# Fitting a nanobody to an acidic carrier domain

The carrier domain of hybrid PKS-NRPS synthetase 1 from Dothistroma septosporum poses a mixed chemical problem. Acidic side chains, which are costly to take out of water, lie near aromatic and aliphatic ones, and a nanobody must accommodate both.

Target sequence: SADQLVEAEVLRIWREVLGEEAHLDSESDFFSVGGDSLLVIKLQAGIKALMGLSISLAELYETSTLREMAEKMASVR

Starting nanobody: QLQLVESGGGLVQAGGSMRLSCAASRNDGIGFMGWHRQAPGKQRELVAKISSTKIRYADSVKGRFTISRDNTKNTVYLQMNSLKVEDTAVYYCAAYLTTDNVMYWGQGTQVTVSS

Backbone model:
Amino acid sequence: SADQLVEAEVLRIWREVLGEEAHLDSESDFFSVGGDSLLVIKLQAGIKALMGLSISLAELYETSTLREMAEKMASVR
Amino acid sequence: QLQLVESGGGLVQAGGSMRLSCAASRNDGIGFMGWHRQAPGKQRELVAKISSTKIRYADSVKGRFTISRDNTKNTVYLQMNSLKVEDTAVYYCAAYLTTDNVMYWGQGTQVTVSS
């Protein structure tokens, strides 16, 4: 589905930012699995570069699970 | 810049209840607060989070855990009911401080659920 495609795209960016060692699924929380305030800035930049979407740091912190973040990205197109 | 102090952990029998508290050292600038947990040998996972507009729970705790916030004390609570052995973990309070865009963590409190 469209949501699954967006989630896969966000997951790819998460893996680039966090490293390939994290075990990640839809319920993974970016900050639980090793993200921090520096890495969230890299995530924001990756989303802009790879998806063309501008999203605030505050929203990334609020939609911090993979599922939530993908839903937010789909909603803001 | 933000200190978080957890309390309320300990030992409880399966099926029992426990309430965790987390007090923040500031009364303003917090966008959300929440609870994460880490069981031995596992990744830390989100349990629940609360903001002015939104409450979210992990699927594994829905219907059993309730997060709430006392705005006058800048304190967040986690009421844990129907506890299971698999809920055994160190529980960490977390908060996002909007003025510096940093997530802060408490030192954690152990919850042990015995069969």
């Amino acid at each position: 589905s469209a949501d699954q495609l967006v989630e896969a795209e966000v997951l790819r960016i998460w893996r680039e930012v966090l490293g390939e060692e994290a075990h990640l699924d839809s319920e993974s929380d970016f900050f639980s699995v090793g993200g921090d305030s520096l890495l969230v800035i890299k995530l924001q930049a990756g989303i802009k570069a790879l998806m063309g979407l501008s999203i605030s740091l505050a929203e990334l912190y609020e939609t911090s699970t993979l599922r939530e973040m993908a839903e937010k990205m789909a909603s803001v197109r | 810049q933000l200190q978080l102090v957890e309390s309320g952990g300990g030992l409880v029998q399966a099926g029992g209840s426990m309430r965790l508290s987390c007090a923040a050292s500031r009364n303003d600038g917090i966008g959300f607060m929440g609870w994460h947990r880490q069981a031995p040998g596992k990744q830390r996972e989100l349990v629940a989070k609360i903001s002015s507009t939104k409450i979210r729970y992990a699927d594994s705790v829905k219907g059993r855990f309730t997060i709430s916030r006392d705005n006058t004390k800048n304190t967040v609570y986690l009421q844990m009911n129907s506890l299971k052995v698999e809920d055994t973990a160190v529980y960490y309070c977390a908060a996002y401080l909007t003025t510096d865009n940093v997530m802060y963590w408490g030192q954690g409190t152990q919850v042990t659920v015995s069969s």

All structures here are models, and every statement about binding is a prediction drawn from them, not a measurement. Numbering runs sequentially along each chain, without an antibody scheme. Replacements are always in the nanobody, and each variant is built on and compared with the running best, initially the starting design.

Variant 1. Glutamine goes in place of Phe32 in CDR1, whose contacts are unknown because the starting design has no reliable docking position. Predicted binding is weaker. The variant cannot be placed either, leaving the cause open.

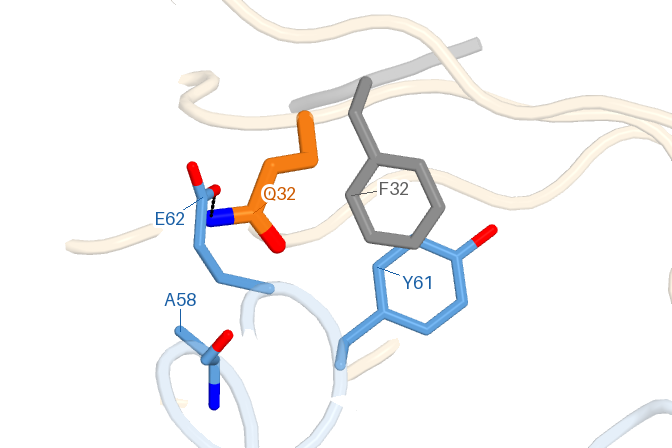
Glutamine (orange) in place of Phe32 (gray), with target Ala58, Tyr61 and Glu62 in blue. Throughout, dashed lines are the polar contacts of just the one model drawn; a bond that most other predictions lack is treated as absent in the text.

Variant 2. Asparagine in place of Thr53 in CDR2 comes with aspartate in place of Asn101 in CDR3, both at positions without known partners. The pair is computed to be unfavorable. No dependable complex emerges to explain why.

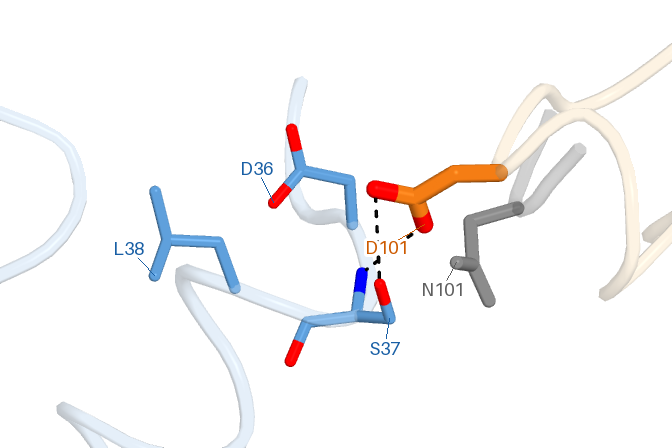
Aspartate in place of Asn101, with the old binder overlaid, near target Asp36, Ser37 and Leu38.

Variant 3. Asparagine stands in place of Lys49, a CDR2 residue whose contacts are also undefined. This is predicted to be deleterious, and the binding geometry remains unresolved.

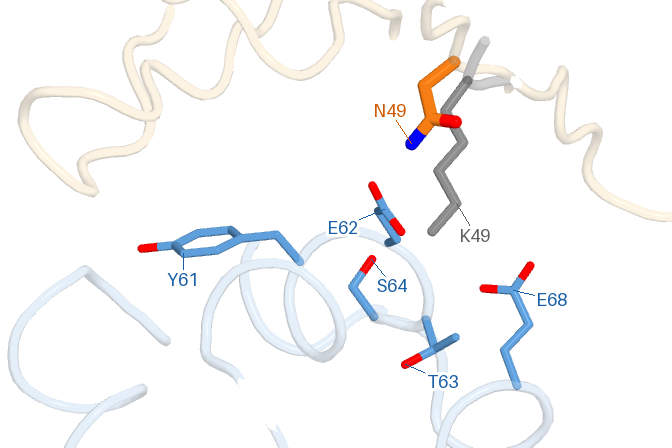
Asparagine in place of Lys49, near target Glu62, Ser64 and Glu68.

Variant 4. Valine goes in place of Tyr96 in CDR3, which has no assigned contacts yet. The replacement is predicted to be roughly neutral, so the starting design remains the running best. The model does settle, with valine against target Leu57, Ala58 and Tyr61, but these contacts bring no evident advantage.

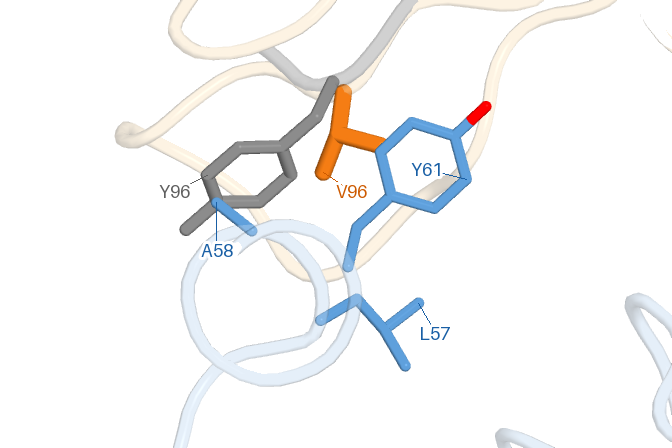
Valine in place of Tyr96, with the old binder overlaid, beside target Leu57, Ala58 and Tyr61.

Variant 5. CDR1 takes threonine in place of Phe32 and glutamate in place of Gly34, neither with established partners. Predicted binding is stronger, and both carry forward in the new running best. In the now defined complex, Thr32 grazes target Glu62, while Glu34 lies near the similarly charged target Asp29. Removing the bulky ring may let the surfaces meet, though this pair cannot separate the two effects.

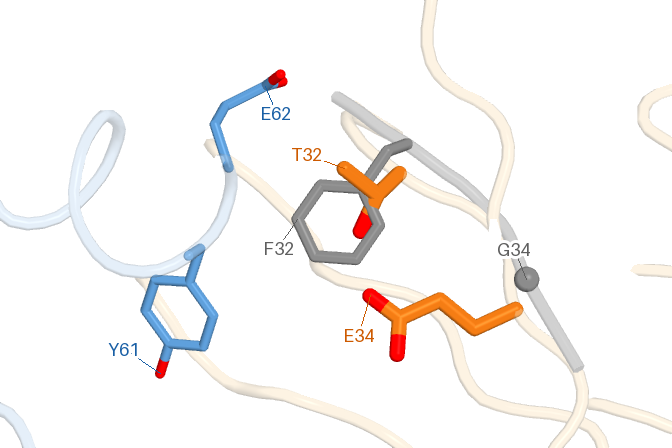
Threonine and glutamate in place of Phe32 and Gly34, near target Tyr61 and Glu62.

Variant 6. Lysine in place of Arg56 in CDR2 accompanies valine in place of Tyr96. The arginine forms salt bridges with target Glu27 and Glu68, close to target Arg67, and the tyrosine rests on target Ala58 and Tyr61. The combination is computed to be strongly unfavorable. The complex loses definition despite an unchanged charge, suggesting that side-chain shape matters at one or both positions.

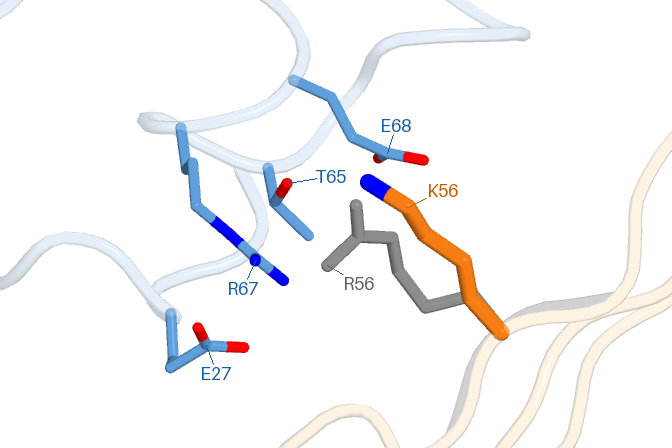
Lysine in place of Arg56, overlaid on the earlier complex near target Glu27, Arg67 and Glu68.

Variant 7. Proline goes in place of Asn101, which touches target Leu57 and makes a backbone hydrogen bond to target Tyr61. Predicted binding is weaker. No reliable docking remains, perhaps because proline restricts how CDR3 can bend.

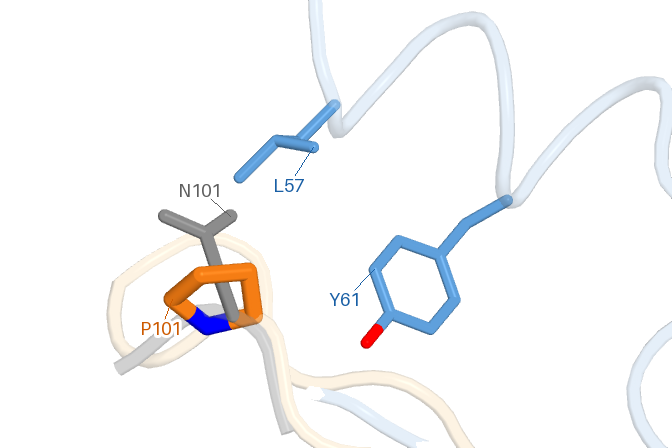
Proline in place of Asn101, beside target Leu57 and Tyr61.

Variant 8. Serines stand in place of Arg56, the partner of target Glu27 and Glu68, and Asn101, which meets target Leu57 and Tyr61. Together they are predicted to be deleterious. Ser56 only brushes Glu68, and Ser101 keeps just the backbone bond to Tyr61. The lost packing and salt bridges probably outweigh a new backbone hydrogen bond from nanobody Met103 to target Ser37.

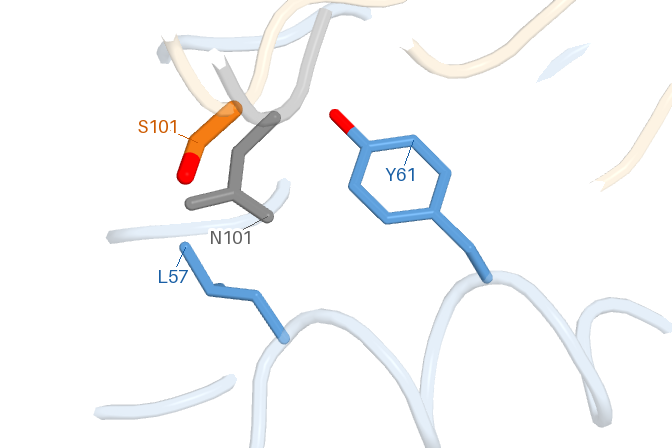
Serine in place of Asn101, beside target Leu57 and Tyr61.

Variant 9. Histidine in place of Lys49 joins phenylalanine in place of Tyr96. The lysine hydrogen-bonds to target Ser64 and the Glu62 backbone and forms a salt bridge with target Glu68, while the tyrosine lies on target Ala58 and Tyr61. Predicted binding is much weaker. The nanobody's position becomes uncertain. Shorter, mostly neutral histidine probably cannot sustain lysine's network, though the missing tyrosine hydroxyl may also count.

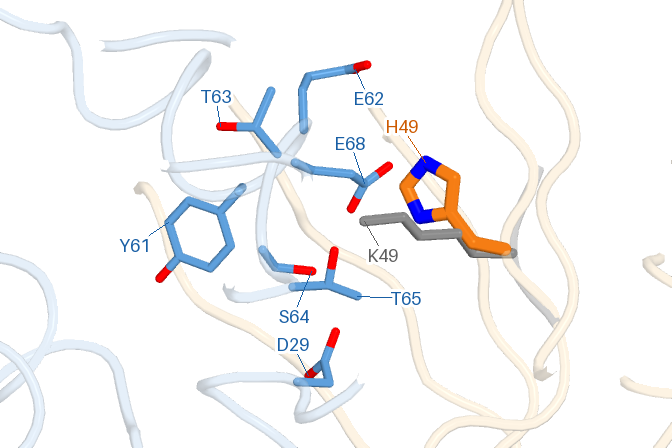
Histidine in place of Lys49, overlaid on the earlier complex near target Glu62, Ser64 and Glu68.

Variant 10. Tyrosine goes in place of Arg56, which pairs with target Glu27 and Glu68, and methionine in place of Asn101, beside target Leu57 and Tyr61. The result is computed to be strongly favorable and becomes the running best. Tyr56 lies against target Thr65 and Glu68, while Met101 covers target Leu57, Ala58 and Tyr61 and keeps the backbone bond. Nanobody Asp59 now meets target Glu27, and nanobody Tyr96 trades target Ala58 for a hydrogen bond to Glu62. Better nonpolar burial and relief of repulsion from target Arg67 may both contribute.

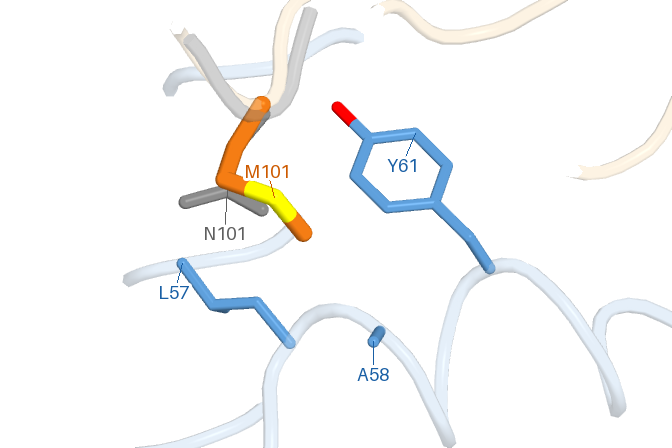
Methionine in place of Asn101, beside target Leu57, Ala58 and Tyr61.

Variant 11. CDR3 takes glutamate in place of Met101, which covers target Leu57, Ala58 and Tyr61, and leucine in place of Val102, which skims target Ser37 and Tyr61. This is predicted to be highly deleterious. Leu102 touches as lightly as valine, while Glu101 retains only Leu57 and the backbone bond. Nanobody Lys54 and Tyr96 lose hydrogen bonds to target Glu62. Putting a charge on a nonpolar patch is a plausible cause.

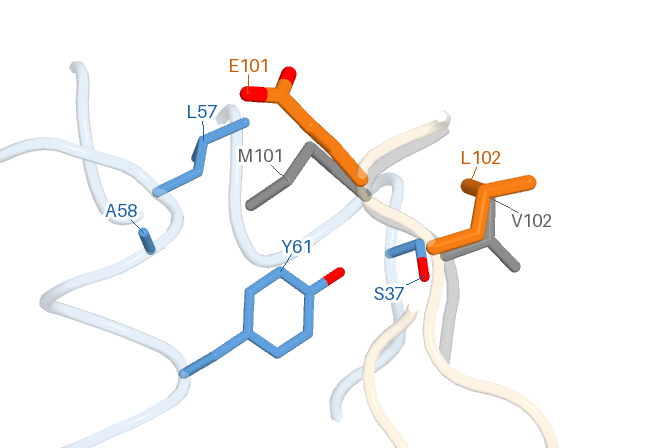
Glutamate and leucine in place of Met101 and Val102, near target Ser37, Leu57, Ala58 and Tyr61.

Variant 12. Histidine goes in place of Ser51, a CDR2 residue with no persistent target contact. Predicted binding is far weaker. The model no longer settles, hinting that a ring does not fit here.

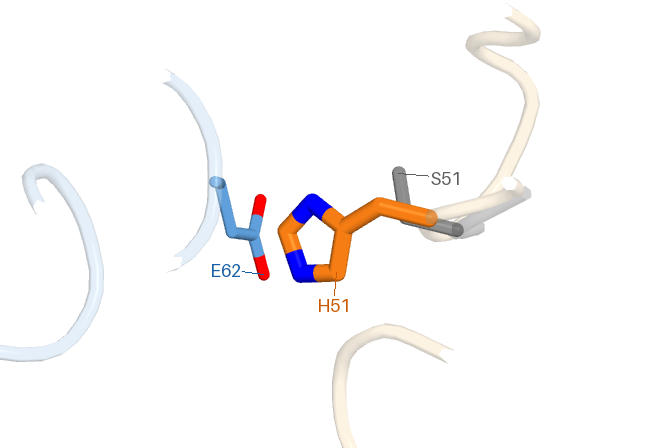
Histidine in place of Ser51, overlaid on the earlier complex near target Glu62.

Variant 13. Arginine stands in place of Tyr96, which leans on target Tyr61 and Glu62 and hydrogen-bonds to the latter. The replacement is computed to be very unfavorable. No trustworthy arrangement survives, so a positive charge near this acid seems a poor substitute for nonpolar packing.

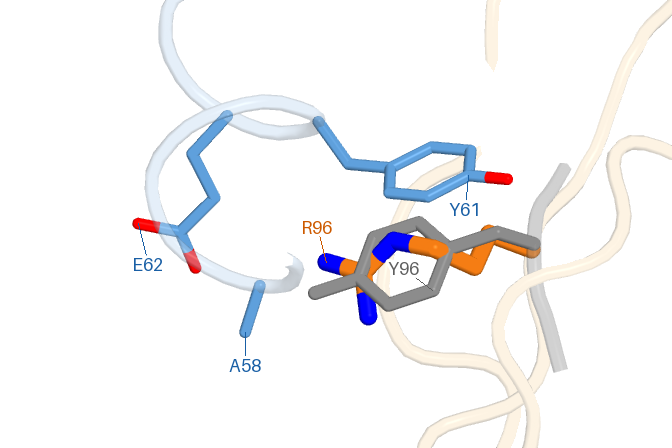
Arginine in place of Tyr96, near target Ala58, Tyr61 and Glu62.

Variant 14. Arginine in place of Lys54 in CDR2 comes with proline in place of Met101. The lysine bonds to target Glu68 and the Glu62 backbone, and the methionine spans target Leu57, Ala58 and Tyr61. Predicted binding is weaker. Arg54 scarcely reaches Glu68, and Pro101 gives up Ala58 while keeping the backbone bond to Tyr61. Either loss could be responsible.

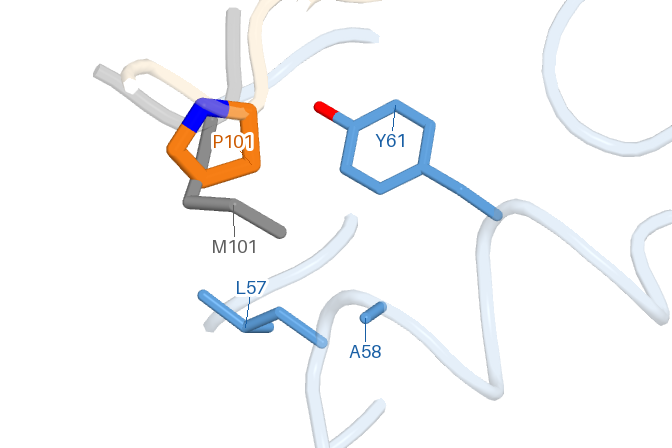
Proline in place of Met101, beside target Leu57, Ala58 and Tyr61.

Variant 15. Arginine goes in place of Tyr56, which rests on target Thr65 and Glu68, and phenylalanine in place of Tyr96, which contacts target Tyr61 and Glu62. The pair is predicted to be severely deleterious. Docking becomes unreliable. Renewed repulsion from target Arg67 or removal of the hydroxyl at position 96 could contribute.

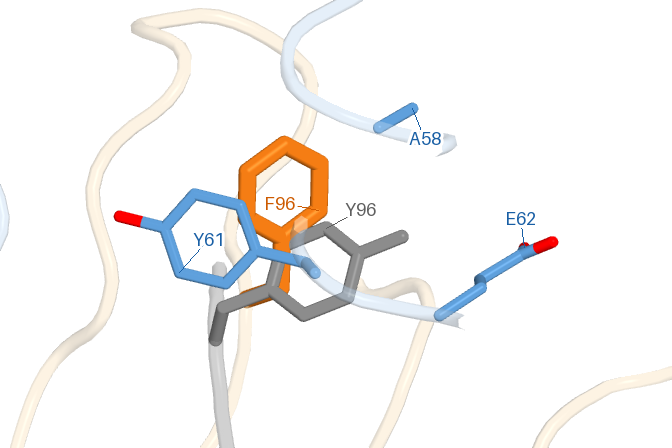
Phenylalanine in place of Tyr96, near target Ala58, Tyr61 and Glu62.

Variant 16. Tyrosine in place of Thr32, which grazes target Glu62, accompanies valine in place of Lys49, the partner of target Glu62, Ser64 and Glu68. Predicted binding is much weaker. Without a defined complex the reasons are tentative, but valine cannot make lysine's polar bonds, and a ring at position 32 may crowd the interface.

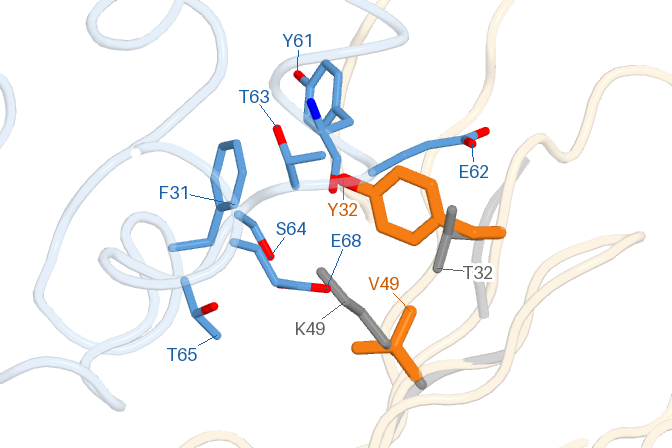
Tyrosine and valine in place of Thr32 and Lys49, overlaid on the earlier complex near target Glu62, Ser64 and Glu68.

Variant 17. Isoleucine goes in place of Thr99, a CDR3 residue without a lasting partner, and proline in place of Met101, on target Leu57, Ala58 and Tyr61. This is computed to be unfavorable. Ile99 finds no partner either, and Pro101 again misses Ala58. Nanobody Tyr56 leaves target Glu68, and nanobody Tyr96 loses its bond to target Glu62. These losses apparently exceed the gain from nanobody Arg44 touching target Ser32.

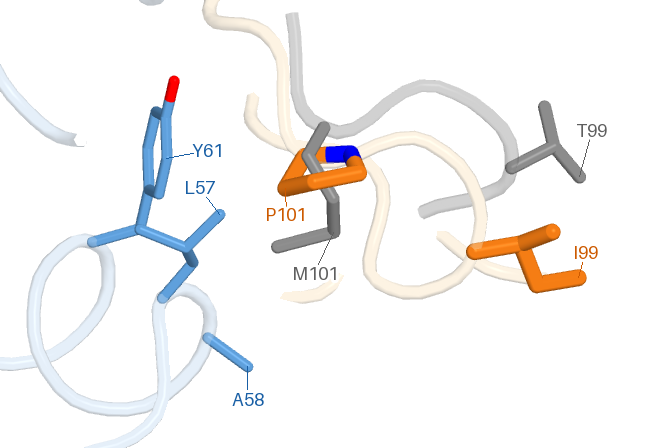
Isoleucine and proline in place of Thr99 and Met101, near target Leu57, Ala58 and Tyr61.

Variant 18. Serines stand in place of Lys49, bonded to target Glu62, Ser64 and Glu68, and Tyr56, lying against target Thr65 and Glu68. Predicted binding is far weaker. The nanobody cannot be placed with confidence, and serine is probably too short for either role.

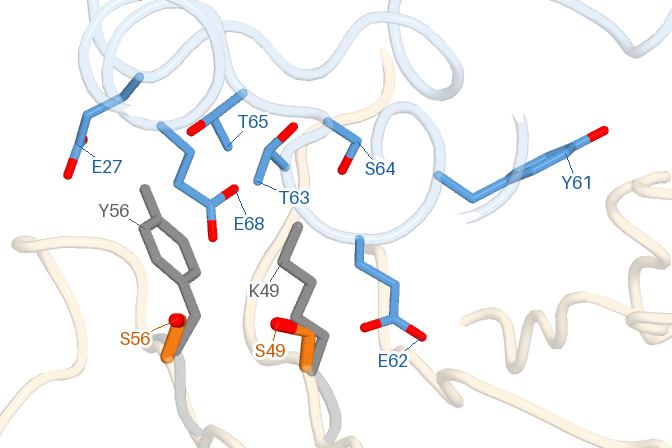
Serines in place of Lys49 and Tyr56, overlaid on the earlier complex near target Ser64, Thr65 and Glu68.

Variant 19. Glycine goes in place of Glu34, which sits near target Asp29. The replacement is predicted to be beneficial and is kept. Gly34 makes no regular contact, but nanobody Ser51 and Thr53 now hydrogen-bond to target Glu62 as nanobody Lys54 and Tyr96 cease to, and Tyr96 regains target Ala58. Removing repulsion between two acids likely helps, which suggests that variant 5 gained despite its glutamate.

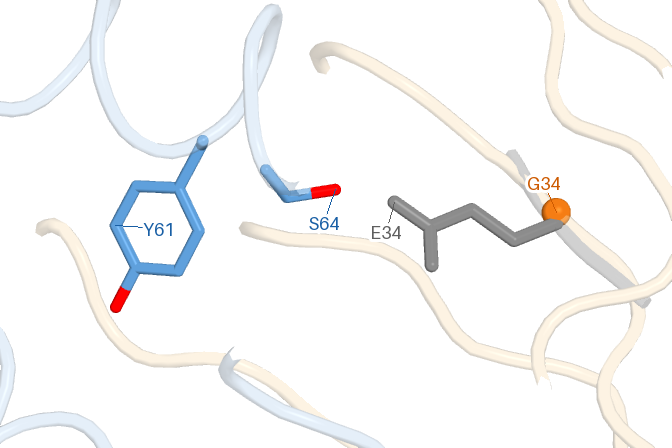
Glycine in place of Glu34, with target Tyr61 and Ser64.

Variant 19 is the overall best, with a confidently modeled interface and much stronger predicted binding than the start. It carries threonine in place of Phe32, tyrosine in place of Arg56 and methionine in place of Asn101.

Final nanobody: QLQLVESGGGLVQAGGSMRLSCAASRNDGIGTMGWHRQAPGKQRELVAKISSTKIYYADSVKGRFTISRDNTKNTVYLQMNSLKVEDTAVYYCAAYLTTDMVMYWGQGTQVTVSS

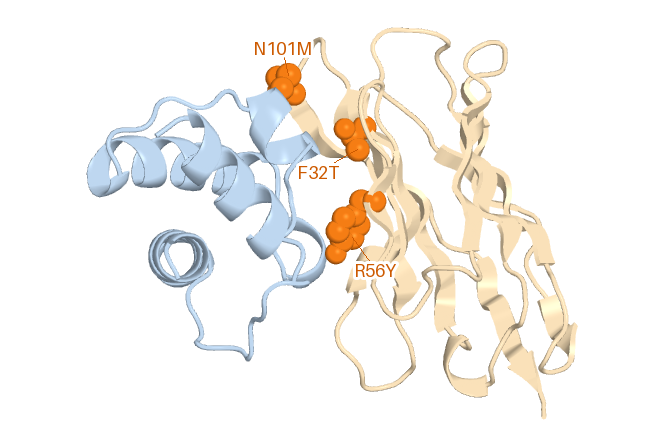
The final complex, with the target pale blue, the nanobody pale orange and side chains that differ from the start as orange spheres.

For the target's acidic region, the predictions favor precisely placed polar groups from CDR2. Nanobody Lys49 and Lys54 pair with target Glu68, and the small hydroxyl side chains of nanobody Ser51 and Thr53 bond to target Glu62. At nanobody position 56, near target Arg67, the better designs carry a neutral tyrosine, although that replacement is never tested alone.

For the nonpolar patch of target Leu57, Ala58 and Tyr61, they favor tyrosine at nanobody position 96 and a long, flexible hydrophobic side chain at 101. Nanobody Met103 and Trp105 cover target Phe31, while framework His36, Gln43, Arg44 and Leu46 meet the target stretch from Asp29 to Val33, contacts that no replacement tests directly.

The predictions favor keeping nanobody positions 34 and 51 small, and probably 32 as well. They argue against an acid at 34, arginine at 96 and shorter side chains at 49. At 101 they disfavor proline and, on the evidence of paired replacements only, an acid.